# Fitting an antibody to a DUF971 protein

An arginine projects from a strand of our target, a DUF971 domain-containing protein, in a site otherwise rich in aromatic rings. Facing it is an antibody Fv with a heavy chain (HC) and a light chain (LC). Every structure and binding outcome here comes from computation rather than experiment.

Target sequence: MSSTYQSFRIEWQGIRIEIRWAPNWTNSSKYPVAHLELISDGRVKLPVTETGYRSHFTSREAVEEHGGPVAFAIAWLDHEAQSETWQCHVDQGKQLSLF

Starting antibody: VH: QVQLQQSDAELVKPGASVKISCKASGYTFDDYLMHWVKQKPEQGLEWIGYIDAYNGKAKYNEKFKGKATLTADKSSSTAYMQLNSLTSEDSAVYFCKMEAVLYWGQGTTLTVSS VL: DIVMTQSQKFMSTSLGNRVSVTCKASQNVLTFLAWFQQKPGQSPKTLIYSASNRHSGVPDRFTGSGSGTDFTLTINNVQSEDLAEYFCQQDRSDALTFGGGTKLEIK

Here is the predicted structure of the unmutated complex.
């Protein structure tokens, strides 16, 4: 399977993340499927992934309506960062740095 | 064309271990996650975990920690799930799936019989 | 954990009718919701991804709707080949969870 990806790099809560975006992952005009990937630098944990790689299959239109793949990814990360699990993870990091 | 070909059905005795394989073709194996799912007729579908073939890291459903071990072999484009200390509760159909939504393997039926 | 609930385990209908299968999430899953169809002895087949997008080869009579916590799979003009079990699944989390399934039968 061969797909064309655009690549974007961001920093989110101090973590470097590559966002990869294939607006037509299937390479099909009849059955288009879009693919969004979030890959943390060093594969460190994110709110959306335990192992540092996260994939999302969606429509090109849905992501574009949200302002594009970067805006979509940031909104997704921000939403998941509200979880108690993620907040506990962040708090543990702050506790360690005080020592 | 994406295909996920799983190993054949297994009939095993309680206490044994089994290793189920899922051979992938039609895509770059280590660019995508491989999920594993258990299905029993009365209990529906249960997510077991996933393996990231890029780095060998896995995430497990807490229910399956200690029961299942997920691995991947990049050179053969094959994901594996080992199930240990089998009991009748492990009798089920097991599926691999490429990522969360698109492609499923054909399933491997495991029967644990005393 | 995000619990997915399909409150109807069985549904019965007639050919040509419209039927709606519901799915409720215990937390906001945005549009990260898929629907699968499973016929006896087969693996699940993807019908809908991202709440409302039909996967390749899925007939137009299948539509997905909803966002957040309340989702619906609607089957218009039910055909005999639509007799199957239907599952919802969320992937807002990388730990997937599934609805309990809804079996569709034709009288």

Numbering is sequential along each chain, not by an antibody scheme. Binder residues carry HC or LC, and unprefixed residues, like that arginine, R54, belong to the target.

## Around R43, R54 and W76

Problem: After HC A53P + HC A58T, how well does the starting antibody bind?

Solution: Probably better than before. Position 53 of CDR-H2 makes no lasting contact and position 58 only grazes T51, before and after. Nearby, HC K57 gains a hydrogen bond to the R43 backbone, so the pair may help by shaping the loop. This mutant becomes the running best.

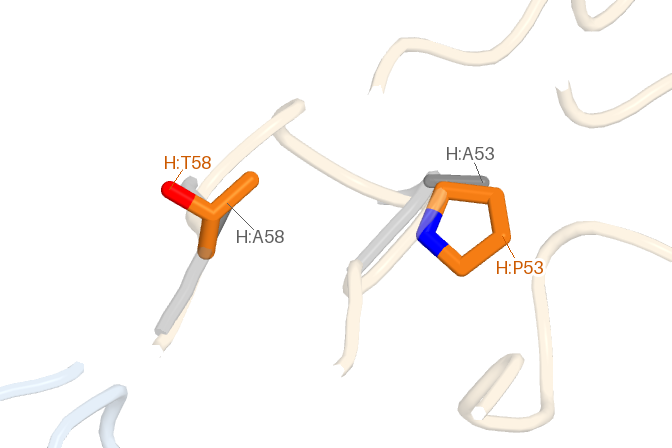
HC A53P + HC A58T, with old side chains gray and new ones orange; target residues, blue in close-ups, are too distant to appear here. Throughout, dashed lines are the polar contacts of just the one model drawn; some don't hold up in repeat predictions, and the text doesn't count them.

Problem: Which way does HC Y103F + LC D94Y shift affinity?

Solution: Downward; affinity likely drops. LC D94 rests against T49 and R54 and hydrogen-bonds to the E50 backbone. Tyrosine touches and bonds to R54 but lets go of the T49–E50 loop, which may be the cost. HC F103 loses faint contacts with M1 and W25. Neither replacement is kept.

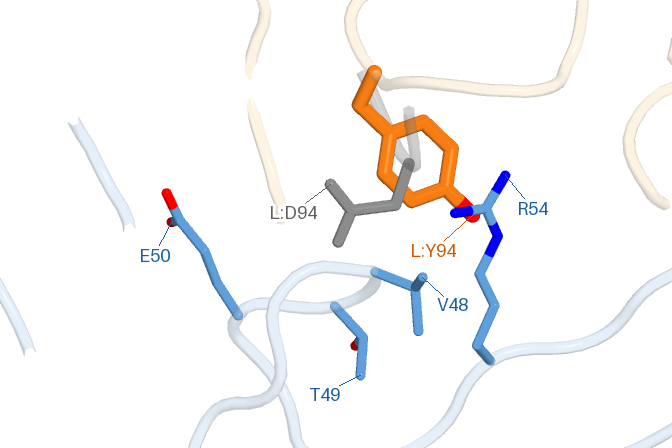
LC D94Y beside target V48, T49, E50 and R54.

Problem: Does LC D91W + LC D94G gain or lose affinity against the running best?

Solution: It is predicted to lose a great deal, and is dropped. Tryptophan removes the charge that pairs LC D91 with R54, and glycine removes the side chain lying against T49 and R54. The mutant cannot be placed reliably, so its new contacts are unknown.

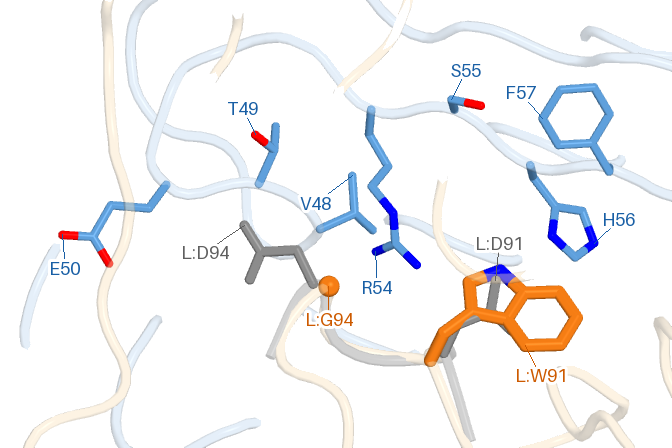
LC D91W + LC D94G laid onto the running best's pose, near target T49, E50, R54 and H56.

Problem: Will the target be bound less tightly after LC F32Q + LC D94Y?

Solution: Yes, far less tightly, by prediction. LC F32 nestles against H56, F72 and W76, an aromatic patch that polar glutamine probably suits poorly. With LC D94 also replaced and no dependable pose, the blame cannot be divided. The running best stands.

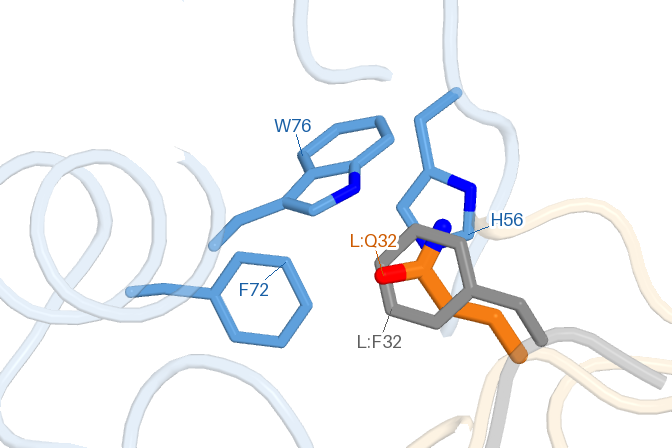
LC F32Q with target H56, F72 and W76.

Problem: Does LC S50W + LC R92K hurt or help binding?

Solution: It is expected to hurt badly, and is discarded. Tryptophan retains serine's hydrogen bond to T58 and adds contact with H56, A62 and F72. Lysine preserves arginine's E80 salt bridge and backbone bond to R54. These contacts do not explain the loss.

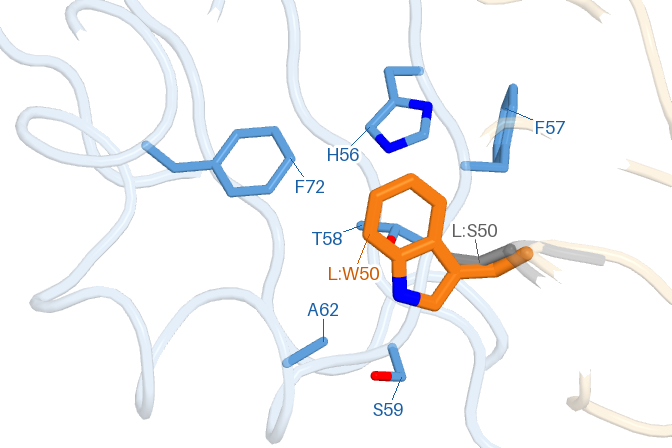
LC S50W among target H56, T58, A62 and F72.

## Y53, F57 and the T49 loop

Problem: How well does the antibody bind after HC L33K + HC Y103M?

Solution: Probably much less well. Lysine keeps leucine's contact with Y53 and adds hydrogen bonds to T49 and the Y53 backbone, but these may not repay the cost of burying a charge. HC M103 loses tyrosine's faint contacts, while HC Y32 and HC M98 stop packing against W25. Neither replacement carries forward.

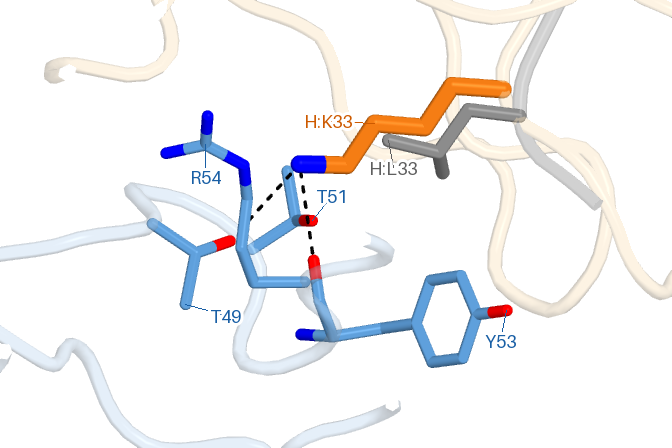
HC L33K near target T49, T51, Y53 and R54.

Problem: In which direction does LC F32L + LC Y49T move affinity?

Solution: Likely steeply downward. Leucine still reaches H56 and W76 but misses F72. The framework residue LC Y49 lies against V33, F57 and T58 and bonds to the P32 backbone; threonine does none of this. Both smaller side chains seem to leave surface uncovered, and the mutant is set aside.

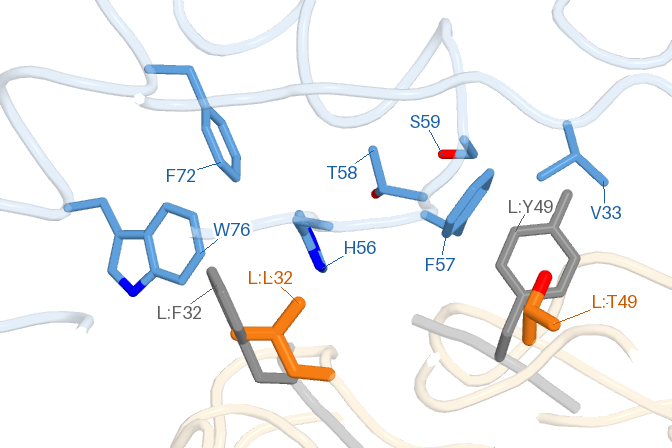
LC F32L + LC Y49T with target V33, H56, F57, T58, F72 and W76.

Problem: Is affinity gained or lost with HC Y103N + LC D94E?

Solution: A gain is predicted. Glutamate keeps aspartate's contacts with T49, R54 and the E50 backbone, and its extra carbon apparently lets it touch V48 and hydrogen-bond to T49. HC N103 has no lasting contact, though it may contribute indirectly. Despite losing the salt bridge from LC D91 to R54, this mutant becomes the running best.

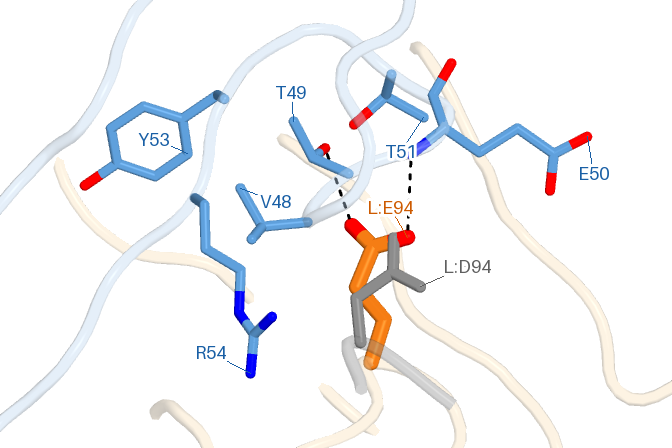
LC D94E beside target V48, T49, E50 and R54.

Problem: Does LC F32M + LC R92Y loosen the hold on the target?

Solution: No, modelled binding is about equally tight. Flexible, nonpolar methionine covers H56, F72 and W76 as phenylalanine does. Tyrosine trades the E80 salt bridge for hydrogen bonds to H79 and E80 and contact with W76. The running best is unchanged.

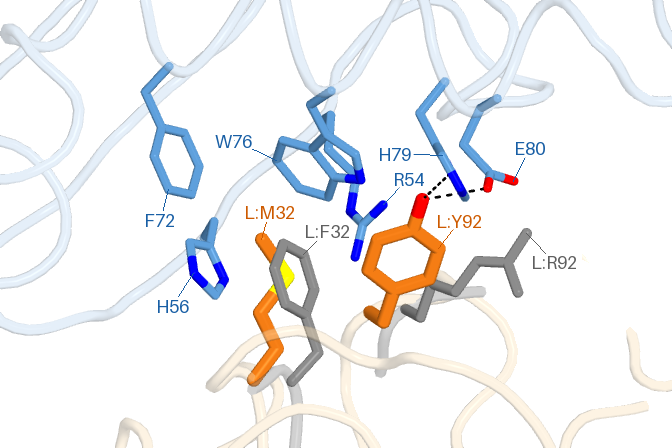
LC F32M + LC R92Y with target H56, F72, W76, H79 and E80.

Problem: Does HC D52Y + LC E94L help or hurt?

Solution: It hurts predicted binding severely, and is not kept. HC Y52 touches T51 and Y53 but forfeits aspartate's salt bridge with R43. LC L94 retains only R54, as its side chain cannot hydrogen-bond to T49 or E50. Nonpolar contact seems a poor substitute for these polar links.

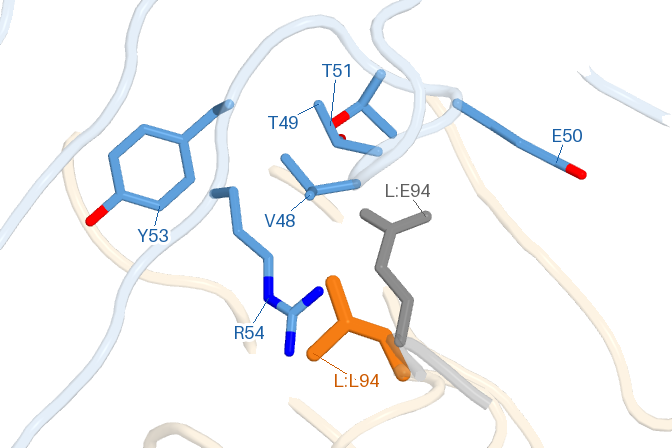
LC E94L near target V48, T49, E50 and R54.

## Across the site, from W25 to E80

Problem: With LC Y49M + LC R92P, how well does the antibody bind?

Solution: Probably about as well as before, so the running best stays. Methionine gives up P32 and T58 but, unlike the earlier threonine, still covers V33 and F57, suggesting that this nonpolar contact is what counts. Proline loses the E80 salt bridge, while its backbone bonds to R54 and now W76.

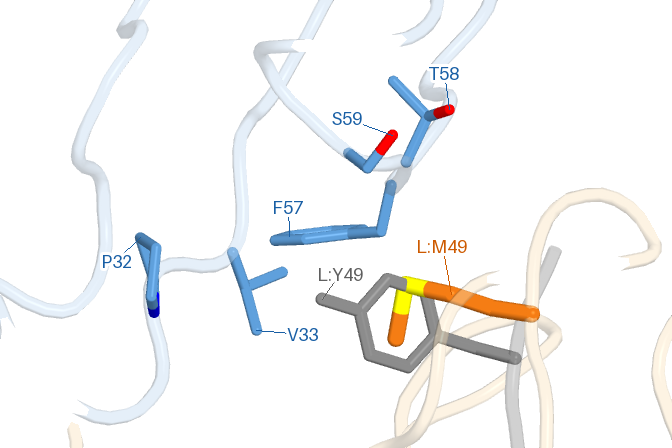
LC Y49M with target P32, V33, F57 and T58.

Problem: Where does HC Y32W + HC L33T send affinity?

Solution: Likely far downward. Tryptophan still meets W25, H35 and F57 but lacks tyrosine's hydrogen bond to W25, and the smaller threonine still touches Y53. HC E99 also loses S55 and F57, so the pair may disturb the neighbouring CDR-H3. Both replacements are dropped.

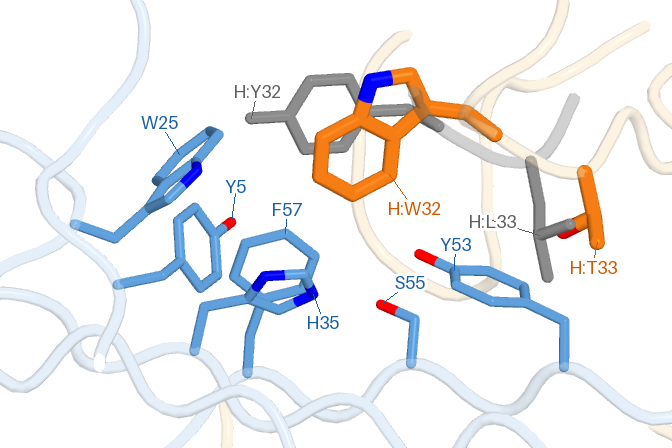
HC Y32W + HC L33T among target W25, H35, Y53, S55 and F57.

Problem: Does HC D31Q + LC R92F gain or lose affinity?

Solution: Neither; computed affinity is roughly conserved. HC Q31 only brushes E37 and Y53, like the aspartate. LC F92 keeps the backbone bond to R54 and rests against E80, again suggesting that the salt bridge is dispensable. The running best stands.

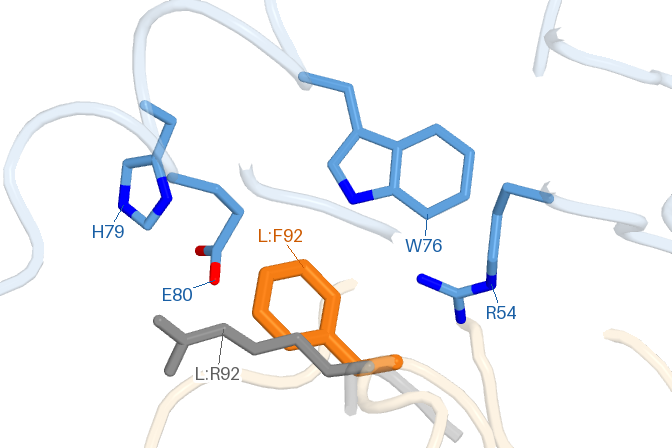
LC R92F beside target R54, W76, H79 and E80.

Problem: Is the target held less tightly after HC Y32N + HC Y50S?

Solution: Yes, much weaker binding is expected. HC Y32 covers W25, H35 and F57 and bonds to W25, while HC Y50 touches and bonds to T51. Short polar side chains probably cannot fill in for these rings, though no trustworthy pose emerges to show it. The mutant is discarded.

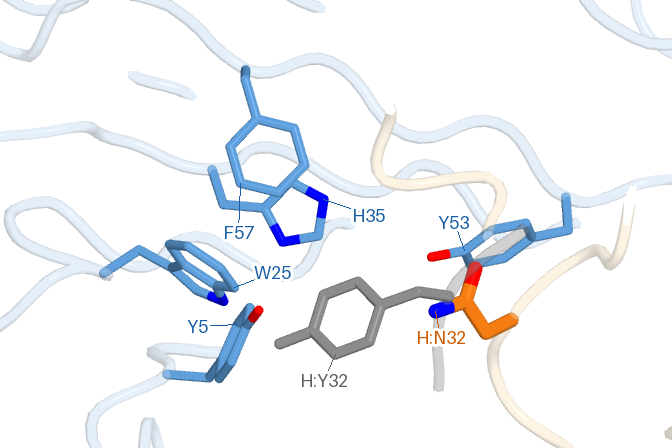
HC Y32N near target Y5, W25, H35 and F57.

Problem: Is binding hurt or helped by HC E99D + LC H55F?

Solution: Helped, according to the prediction. The shorter aspartate keeps glutamate's hydrogen bond to S55 and contact with F57. LC F55 just grazes W25, where histidine has no lasting contact. Small contact gains and losses elsewhere offer no clear explanation. This mutant becomes the running best.

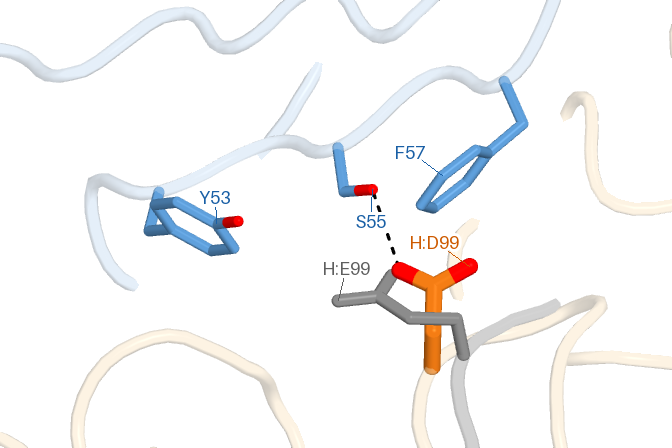
HC E99D with target Y53, S55 and F57.

Problem: After HC Y54D + LC R92N, how well does the antibody bind?

Solution: Probably less well. HC D54 swaps the ring's contact with R43 for a salt bridge, perhaps of little value when HC D52 already supplies one. LC N92 keeps the backbone bond to R54 and exchanges the E80 salt bridge for a hydrogen bond. Either could be responsible, and neither is kept.

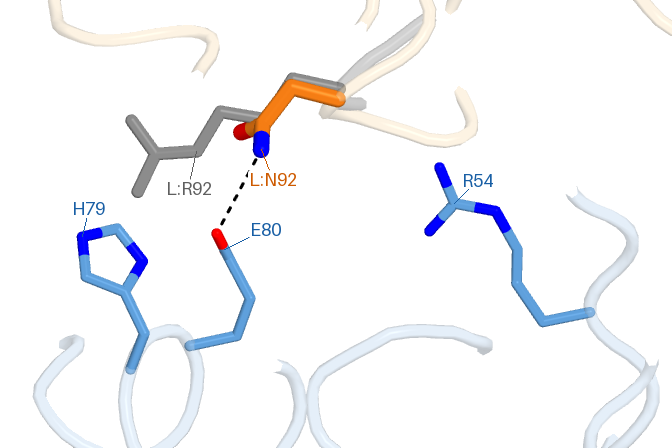
LC R92N beside target R54, H79 and E80.

## The whole interface

The overall best carries HC A53P + HC A58T + HC E99D + HC Y103N + LC H55F + LC D94E. It has a confidently modelled interface and is predicted to bind far better than the start.

Final antibody: VH: QVQLQQSDAELVKPGASVKISCKASGYTFDDYLMHWVKQKPEQGLEWIGYIDPYNGKTKYNEKFKGKATLTADKSSSTAYMQLNSLTSEDSAVYFCKMDAVLNWGQGTTLTVSS VL: DIVMTQSQKFMSTSLGNRVSVTCKASQNVLTFLAWFQQKPGQSPKTLIYSASNRFSGVPDRFTGSGSGTDFTLTINNVQSEDLAEYFCQQDRSEALTFGGGTKLEIK

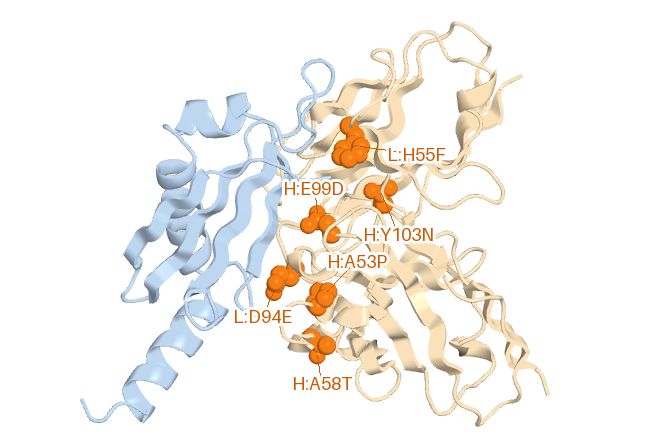
The final complex, with the target pale blue, the binder pale orange and side chains that differ from the start as orange spheres.

What does this target want? Replacements come in pairs, so each preference is an inference. On the light chain, the predictions favor LC E94 hydrogen-bonding to the T49–E50 loop, with the backbones of LC D91 and LC R92 holding R54. The side chain at LC 92 appears fairly free to vary. LC 32 and LC 49 suit an aromatic ring or methionine, long enough to cover the W76 and F57 patches respectively.

On the heavy chain, they favor tyrosines at HC 32, 50 and 54 against W25, T51 and R43, a nonpolar HC L33 on Y53, and aspartates at HC 52 and 99 for R43 and S55.

They argue against shrinking the contact rings to short polar groups, trading the acids at HC 52, LC 91 or LC 94 for uncharged residues, and placing lysine at HC 33 or tryptophan at LC 50, even where that adds contacts.